The target is the HicA family toxin of a type II toxin-antitoxin system from Methanocalculus, and the binder is a nanobody.

Target sequence, numbered from its first residue: MKLSPVKAEKIIKILEETGFSCIRQKGSHIIMKHPDGRSIVIPDHQGEDLGRGIVRSIIRQAGLTREDFVNMLSK

Starting nanobody, numbered straight along the chain and not by an antibody scheme: QVQLVESGGGLVQAGGSLRLSCAASGFTVSRVAMAWYRQAPGKEREWVAAIGARDGYTKYADSVKGRFTISRDNAKNTVYLQMNSLKPEDTAVYYCYVAYGGEYWGQGTQVTVSA

Here is the predicted structure of the unmutated complex.
């Protein structure tokens, strides 16, 4: 399975399904936090896709497998 | 508006038990992940336990595993922390927490465990 660039909006929805919530936006960065203390920063440059490296890092921080992430994207 | 109100704290002897409650309003507890934190005097607030939204996920800090249980009652819109085998080291103010369009904390409830 290969990771593709994805829009910040889609990543945010996936993270919300795993228990993260947007708690604030600081400039072009959206800060998402899980109640267990994990935080993920999502760059949101309106209309631009997040690169594959950033997407991979987000998947890792969220504790998702690549397969889980790809399946959540196809919904 | 989001509000969290903790209750159930008190003074208990080591080895005893307490159940903390967090009554929520302004959102539905079954739809968001929630957590308990605690803060002892002179220390940073630390995470204790979390309960997931719909998937039944629970997670605990190593220091409380096997002794504390987080749960929820959707009918009462309330999250609980059952604390068993309490130790003096568990003495702290306990806070309920939710990340839901922002960060929200309750006012805290004091738990004091005497030797």
């Amino acid at each position: 399975m290969k990771l593709s660039p994805v829009k910040a909006e889609k990543i945010i929805k996936i993270l919300e399904e795993t228990g993260f919530s947007c708690i604030r936006q600081k400039g072009s960065h959206i800060i998402m936090k899980h109640p267990d203390g994990r935080s993920i920063v999502i760059p949101d440059h309106q209309g631009e896709d997040l690169g594959r490296g950033i997407v991979r890092s987000i998947i890792r921080q969220a504790g998702l497998t690549r397969e889980d992430f790809v399946n959540m994207l196809s919904k | 508006q989001v509000q969290l109100v903790e209750s159930g704290g008190g003074l208990v002897q080591a080895g005893g038990s307490l159940r903390l409650s967090c009554a929520a309003s302004g959102f539905t507890v079954s739809r968001v992940a929630m957590a308990w934190y605690r803060q002892a005097p002179g220390k940073e607030r630390e995470w204790v336990a979390a309960i997931g939204a719909r998937d039944g996920y629970t997670k605990y800090a190593d220091s409380v595993k096997g002794r504390f249980t987080i749960s929820r009652d959707n009918a009462k819109n309330t999250v609980y922390l059952q604390m068993n085998s309490l130790k003096p080291e568990d003495t702290a103010v306990y806070y309920c927490y939710v990340a839901y369009g922002g960060e929200y904390w309750g006012q805290g409830t004091q738990v004091t465990v005497s030797a």

Every structure and every effect on binding described here was computed from models, not measured, so each should be read as a prediction.

The first design changed three neighbors in the nanobody's CDR3: p.Gly101Met, p.Gly102Asp and p.Glu103Arg. Both glycines only grazed the target's Cys22 and Ile23. Glu103 did more, lying against the target's Ile23 and forming salt bridges with its Arg24 and Lys33. The triple replacement was expected to be a weaker binder, so the starting nanobody remained the running best. The model could not place the new side chains with confidence. A likely factor is charge: Arg103 would bring a positive group toward two positive target residues.

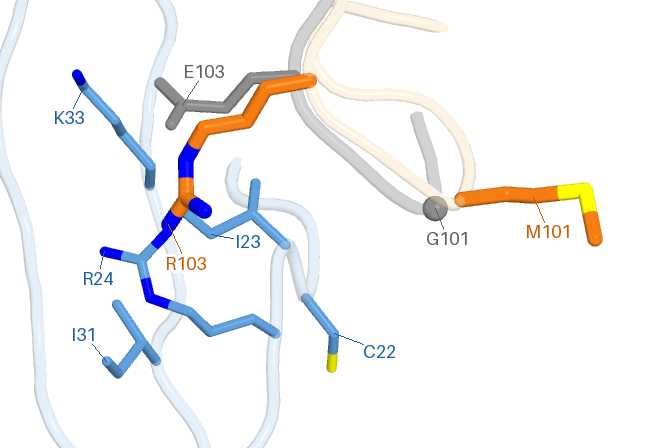
Close-up of p.Glu103Arg and p.Gly101Met, laid onto the earlier design's pose, with the old side chains gray, the new ones orange and the target's Cys22, Ile23, Arg24, Ile31 and Lys33 blue. In every panel, a dashed line is a polar contact in that particular model; a bond that most other predictions lack is treated as absent in the text.

The second design touched all three loops, with p.Ala35Trp in CDR1, p.Tyr57His in CDR2 and p.Gly102Phe in CDR3. Ala35 sat against the target's Pro35, Tyr57 lay on the target's His34 and hydrogen-bonded to its Asp36, and Gly102 made only slight contact with Cys22 and Ile23. This design ranked lower than the running best, which did not change. No trustworthy placement came out of the model, so its new contacts are unknown. Tryptophan is far bulkier than the alanine it replaced, and crowding against Pro35 may have contributed.

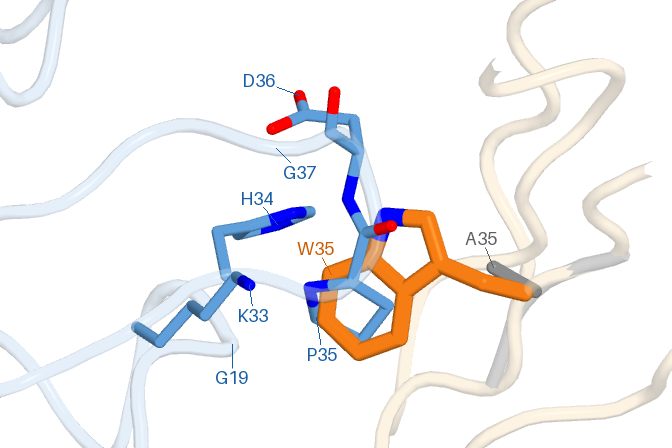
Close-up of p.Ala35Trp, laid onto the earlier design's pose, beside the target's Gly19, Lys33, His34, Pro35, Asp36 and Gly37.

The third design combined p.Ala33Gln in CDR1 with p.Ala99Trp and p.Tyr100Ser in CDR3. Ala33 rested on the target's Gly19 and Pro35, the backbone of Ala99 hydrogen-bonded to the target's Ser21, and Tyr100 just brushed that same serine. The set was predicted to be deleterious, and the starting nanobody stayed in place. Its binding pose was again uncertain. One plausible reason is size, since Trp99 would need much more room than alanine close to Ser21.

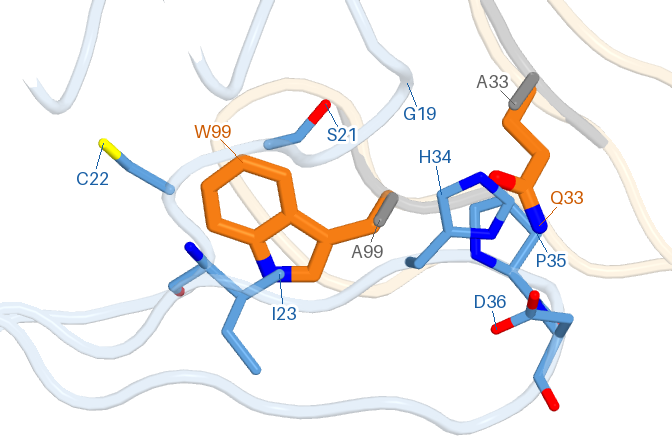
Close-up of p.Ala33Gln and p.Ala99Trp, laid onto the earlier design's pose, near the target's Gly19, Ser21, Cys22, Ile23, His34, Pro35 and Asp36.

The fourth design carried p.Ala50Gly and p.Tyr57Glu in CDR2 and p.Tyr97Asp in CDR3. Ala50 touched the target's Asp36, Tyr57 contacted His34 and Asp36 as before, and Tyr97 lay against the target's Pro35. Modelling put this design below the running best, so none of the three was kept. The new contacts could not be resolved. Glu57 would face Asp36, another acid, and repulsion between like charges probably did not help.

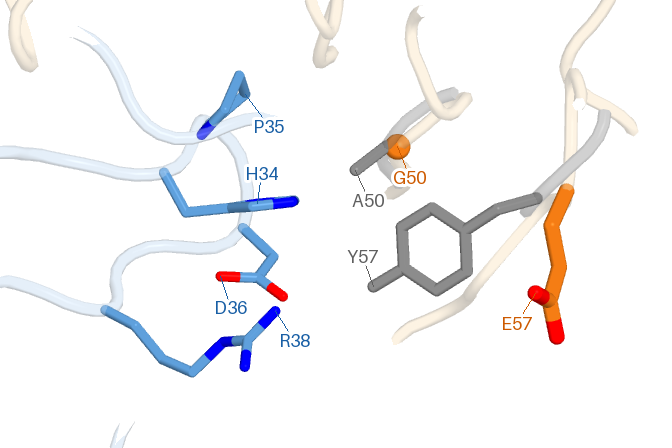
Close-up of p.Tyr57Glu and p.Ala50Gly, laid onto the earlier design's pose, with the target's His34, Pro35, Asp36 and Arg38.

In the fifth design, p.Tyr57Glu came with p.Ala35Arg and p.Ala50Pro. The residues being replaced were the same small alanine on the target's Pro35, the alanine beside Asp36, and the tyrosine spanning His34 and Asp36. It too was expected to be a weaker binder, and the running best was unchanged. The model offered no dependable pose. Arg35, like Trp35 earlier, is much larger than alanine, so crowding is a reasonable suspicion, though the design does not separate it from the other two replacements.

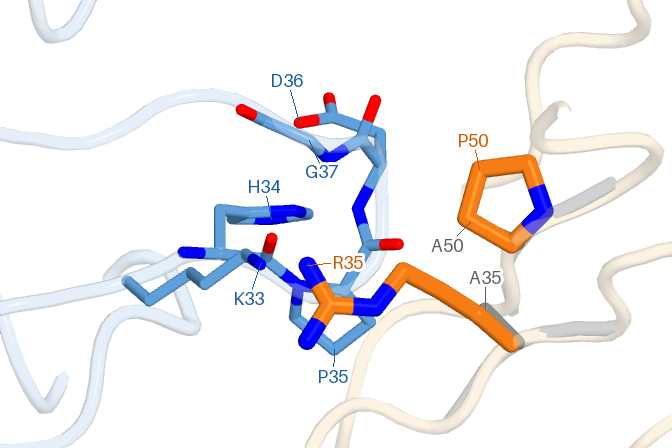
Close-up of p.Ala35Arg and p.Ala50Pro, laid onto the earlier design's pose, around the target's Lys33, His34, Pro35, Asp36 and Gly37.

The sixth design returned to CDR3 with p.Tyr100Leu, p.Gly102Leu and p.Glu103Asp. Tyr100 and Gly102 made only marginal contacts, with the target's Ser21 and with its Cys22 and Ile23 respectively, while Glu103 held the salt bridges to Arg24 and Lys33. The outcome was a lower predicted rank, and the starting nanobody was retained. Asp103 keeps the negative charge, so loss of charge cannot be the explanation. With no reliable pose, the contacts do not show which replacement did the harm.

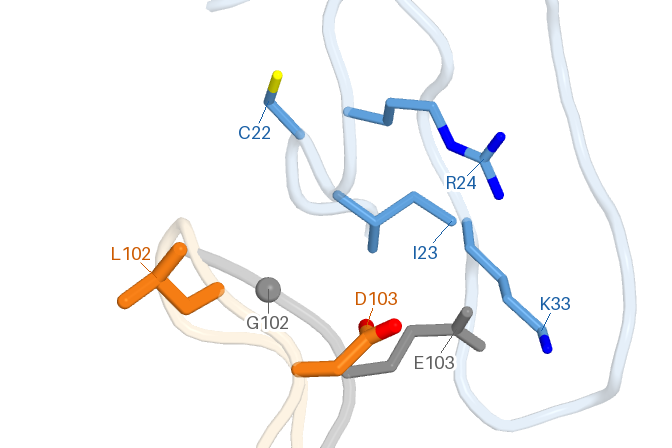
Close-up of p.Glu103Asp and p.Gly102Leu, with the target's Cys22, Ile23, Arg24 and Lys33.

The seventh design paired two CDR2 replacements, p.Ala53Pro and p.Arg54Ile, with p.Ala99Val in CDR3. Neither Ala53 nor Arg54 had a steady contact with the target, and Ala99 offered its backbone hydrogen bond to Ser21. This design was predicted to be a far stronger binder. It became the running best, and all three replacements were carried forward. Pro53 now lay against the target's Thr18 and Gly19, and Val99 against Ser21, Lys33 and Pro35, while the backbone of Gly101 hydrogen-bonded to Ser21. Ile54 still touched nothing steadily. Some contacts disappeared: Ala50 with Asp36, Tyr57's hydrogen bond to Asp36, and Glu103 with Ile23. The extra nonpolar surface at 53 and 99 may explain the gain, but the three were not tested apart.

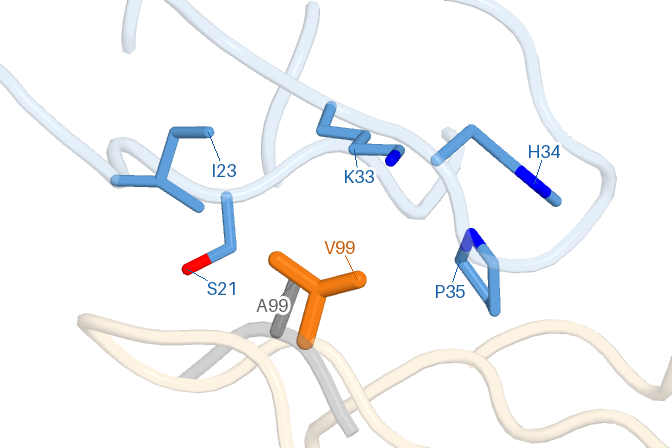
Close-up of p.Ala99Val among the target's Ser21, Ile23, Lys33, His34 and Pro35.

The eighth design, built on that one, introduced p.Ala33Gly, p.Gly52Pro and p.Glu103Asp. Ala33 sat on the target's Gly19 and Pro35, Gly52 had no steady contact, and Glu103 now paired with Lys33 alone. The combination ranked higher, and its three replacements joined the running best. Pro52 rested on Thr18, Asp103 kept the salt bridge to Lys33, and Gly33 made only faint contact. Pro53 moved from Thr18 and Gly19 to the target's Glu17, which Ile54 also met, both by side-chain contact and by a backbone-to-backbone hydrogen bond. The hydrogen bond from Gly101 was lost. The new CDR2 contacts probably outweighed that loss.

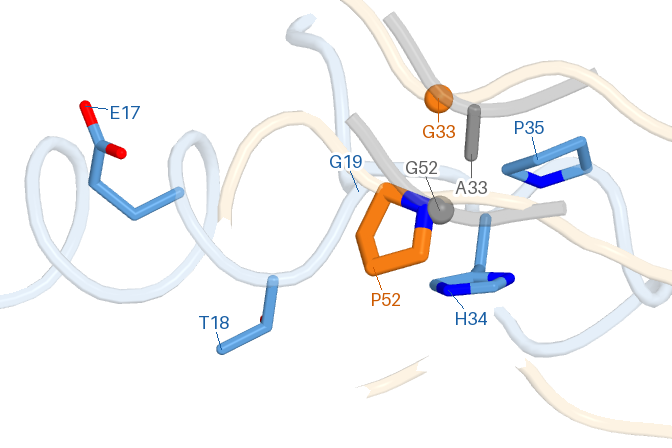
Close-up of p.Ala33Gly and p.Gly52Pro near the target's Glu17, Thr18, Gly19, His34 and Pro35.

The ninth design tried p.Gly33Val, p.Pro53Tyr and p.Ile54Arg. Gly33 barely met the target's Gly19 and Pro35, whereas Pro53 and Ile54 both contacted Glu17. It was expected to be a much weaker binder, and the running best stood. No confident arrangement emerged. Arg54 could in principle attract Glu17, so charge does not account for the drop, and the contacts leave the cause open.

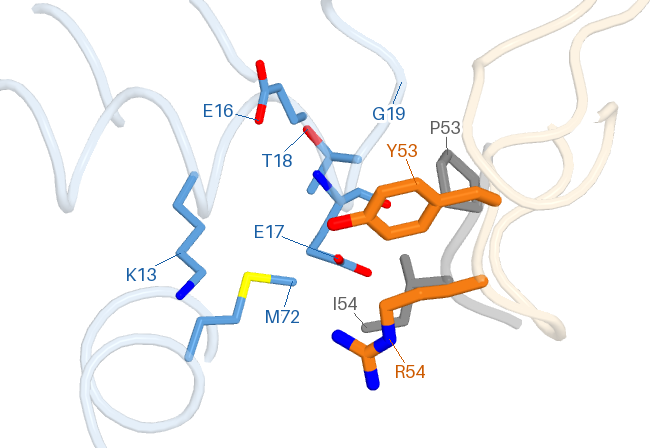
Close-up of p.Pro53Tyr and p.Ile54Arg, laid onto the earlier design's pose, with the target's Lys13, Glu16, Glu17, Thr18, Gly19 and Met72.

The tenth design held p.Tyr57Asp, p.Gly101Ser and p.Gly102Ala. In the running best, Tyr57 hydrogen-bonded to the target's Asp68 and lay on its Met72, while the two glycines made slight contacts around Ile23. The trio was predicted to be strongly deleterious and was dropped. Here the pose could be read: Asp57 and Ala102 had no steady contact, and Ser101 still only grazed Cys22 and Ile23. Pro53 touched Gly19, but Ile54 lost its backbone hydrogen bond with Glu17, and Val99 lost Pro35. Putting an acid near Asp68 likely cost the contact at 57.

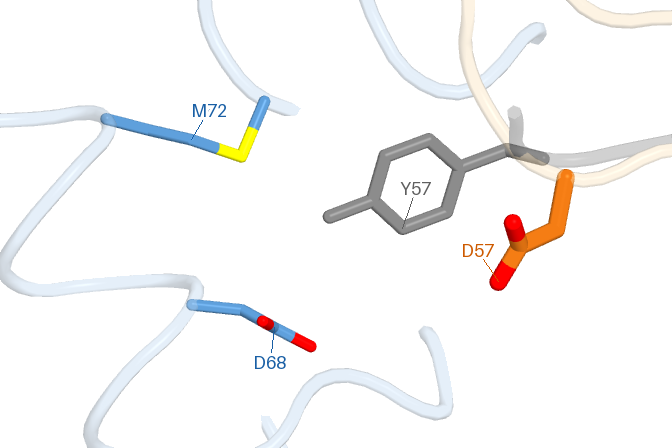
Close-up of p.Tyr57Asp facing the target's Asp68 and Met72.

The eleventh design changed three consecutive CDR2 residues: p.Asp55Lys, p.Gly56Ala and p.Tyr57Phe. Asp55 and Gly56 had no steady contact, and Tyr57 met Asp68 and Met72 as just described. This version was expected to be a stronger binder, and it became the running best with all three replacements. Lys55 and Ala56 remained without steady contacts. Phe57 gave up the hydrogen bond yet lay against Thr18, Leu64, Asp68 and Met72. A fully nonpolar ring probably suits Leu64 and Met72, although a contribution from Lys55 or Ala56 cannot be excluded.

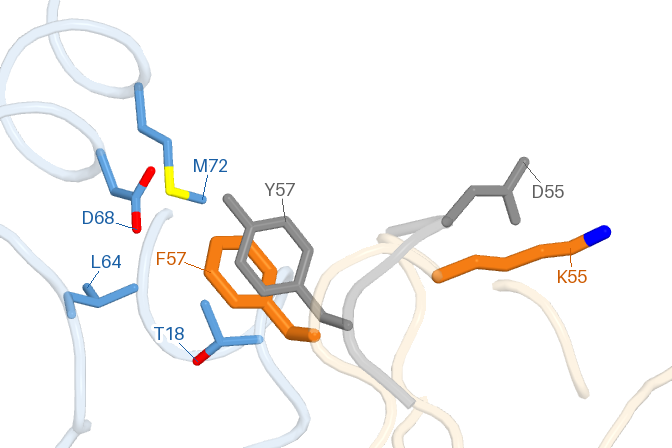
Close-up of p.Tyr57Phe and p.Asp55Lys by the target's Thr18, Leu64, Asp68 and Met72.

The twelfth design joined p.Ile54Arg and p.Phe57Glu with p.Val99Ile. Ile54 was held at Glu17, Phe57 covered its four target residues, and Val99 combined a backbone hydrogen bond to Ser21 with contacts to Ser21 and Lys33. Its predicted rank fell far below the running best, which stayed. Arg54 and Glu57 both lacked steady contacts. Ile99 touched Lys33, His34 and Pro35 but lost Ser21. Elsewhere, Ala50 gained Pro35 and Asp36, and Pro52 exchanged Thr18 for Gly19, while Pro53 let go of Glu17. A charged Glu57 is a poor match for Leu64 and Met72, which may be part of the reason.

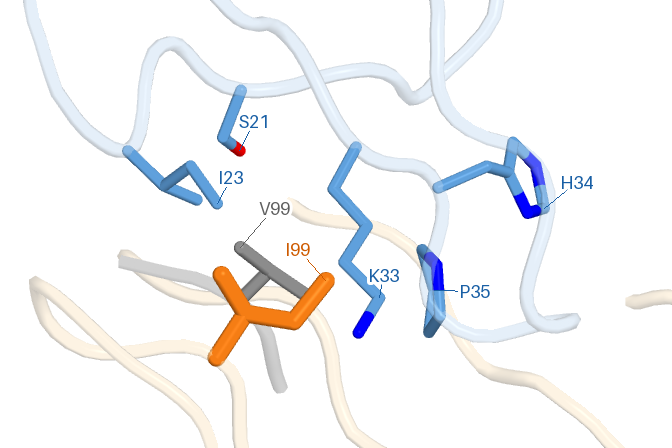
Close-up of p.Val99Ile with the target's Ser21, Ile23, Lys33, His34 and Pro35.

The thirteenth design brought in p.Gly33Leu, p.Phe57Leu and p.Lys59Glu. Gly33 had only its faint contacts, Phe57 its broad ones, and Lys59, at the end of CDR2, formed a salt bridge with the target's Asp36 despite lying near the positive Arg38. The result was a much weaker predicted binder, and nothing was adopted. The modelled pose was not reliable. Glu59 would set an acid against Asp36, a probable penalty, but Leu33 and Leu57 may have added to it.

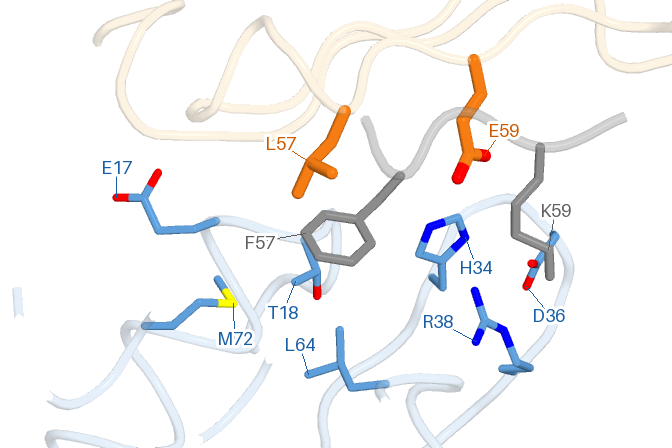
Close-up of p.Phe57Leu and p.Lys59Glu, with the target's Glu17, Thr18, His34, Asp36, Arg38, Leu64 and Met72.

The fourteenth design put p.Phe57Glu alongside p.Gly101Phe and p.Asp103His. Phe57 made its four contacts, Gly101 hardly any, and Asp103 its salt bridge with Lys33. It ranked much lower by prediction, leaving the running best as it was. The interface could not be modelled with confidence. Glu57 would again place a negative charge near Asp68, which plausibly hurt.

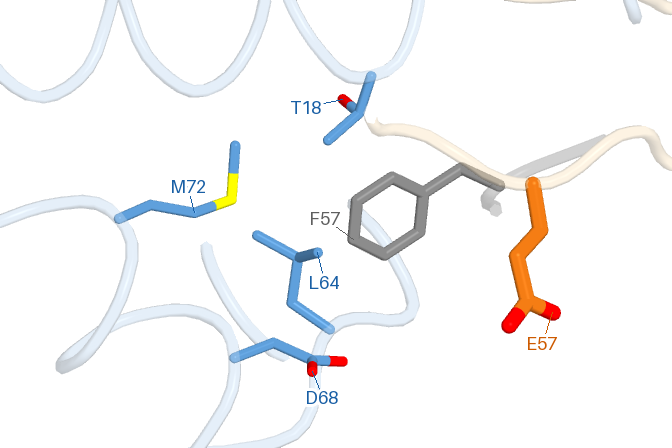
Close-up of p.Phe57Glu, laid onto the earlier design's pose, beside the target's Thr18, Leu64, Asp68 and Met72.

The fifteenth design contained p.Phe57Ser, p.Tyr97Gln and p.Asp103Asn. Besides the roles of Phe57 and Asp103, Tyr97 hydrogen-bonded to the target's Lys33 and lay on its Pro35. All three were rejected together, as the design was expected to bind far more weakly. No firm pose was available. Serine is too small and polar to replace the ring's nonpolar surface, a likely contributor among three disruptive changes.

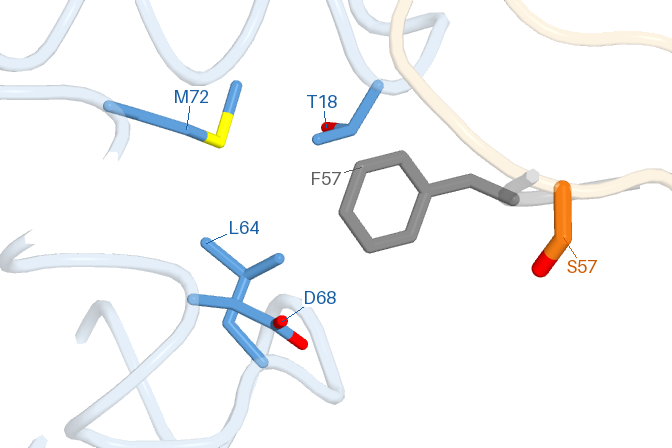
Close-up of p.Phe57Ser, laid onto the earlier design's pose, near the target's Thr18, Leu64, Asp68 and Met72.

The sixteenth design included p.Pro53Leu, p.Gly101Pro and p.Asp103Ala. Pro53 touched Glu17, Gly101 skimmed Cys22 and Ile23, and Asp103 was paired with Lys33. The prediction was strongly deleterious, so the running best held. Leu53 actually gained contact, reaching Glu16 and Glu17 and adding a backbone-to-backbone hydrogen bond with Glu17, and Pro101 matched the old glycine. Ala103, however, had no steady contact, and Tyr97 lost its hydrogen bond to Lys33. Removing the negative charge opposite Lys33 is the likeliest cause.

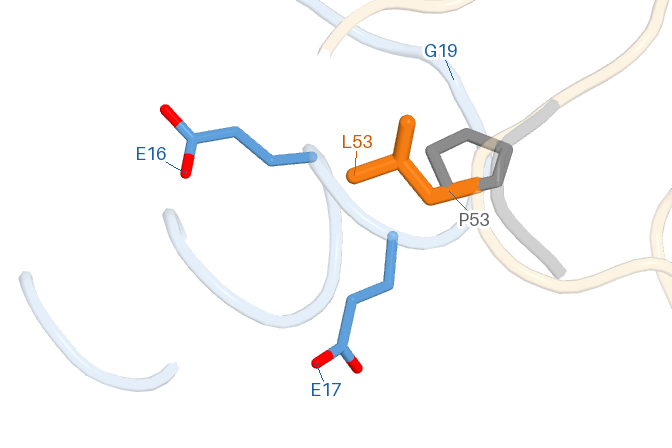
Close-up of p.Pro53Leu against the target's Glu16, Glu17 and Gly19.

The seventeenth design altered CDR2 alone, through p.Pro52Leu, p.Pro53Gly and p.Phe57Arg. Pro52 rested on Thr18, Pro53 on Glu17, and Phe57 on its usual four residues. It was predicted to be much weaker and was set aside. The model gave no secure pose. Arg57 has the opposite charge to Asp68 yet lacks an aromatic ring, which suggests that attraction alone could not replace the lost packing, though the changes at 52 and 53 confound the reading.

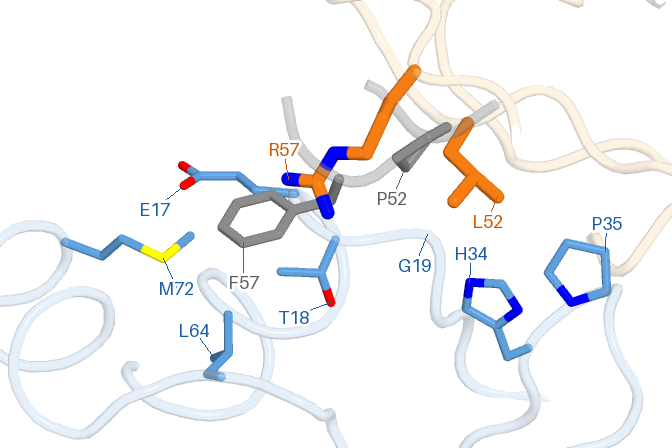
Close-up of p.Pro52Leu and p.Phe57Arg, with the target's Glu17, Thr18, Gly19, His34, Pro35, Leu64 and Met72.

The best design overall was therefore the eleventh, which carries nine replacements from three rounds and is predicted to bind far more strongly than the starting nanobody.

Final nanobody sequence: QVQLVESGGGLVQAGGSLRLSCAASGFTVSRVGMAWYRQAPGKEREWVAAIPPIKAFTKYADSVKGRFTISRDNAKNTVYLQMNSLKPEDTAVYYCYVVYGGDYWGQGTQVTVSA

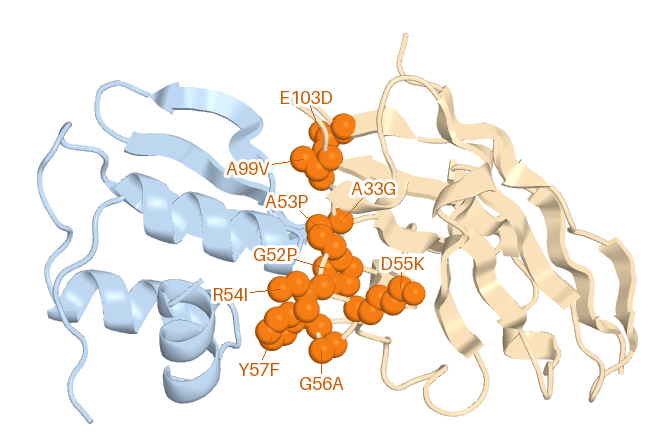
The whole final complex, with the target pale blue, the nanobody pale orange and the side chains that differ from the start shown as orange spheres.

For this target, the predictions favor a CDR2 that is largely nonpolar where it meets Glu17, Thr18, Leu64 and Met72. Pro52, Pro53 and Ile54 supply part of that surface, and position 57 appears to want an aromatic ring, with phenylalanine in the best design. Acids at 57 appeared only in designs that fell, as did serine, leucine, histidine and arginine, always with other changes. Lys59 suits the target's Asp36, and an acid there is best avoided. In CDR3, position 103 favors a negative charge facing Lys33; aspartate served in the best design, while uncharged or positive substitutes came with losses. Val99 fits beside Ser21 and Lys33, whereas tryptophan and isoleucine appeared only in weaker designs. Tyr97 is worth keeping for Lys33 and Pro35. In CDR1, a small residue at 33 and alanine at 35 look safest, since every larger side chain tried there came in a design that ranked lower. Because replacements were always tested in threes, these preferences remain inferences, not isolated effects.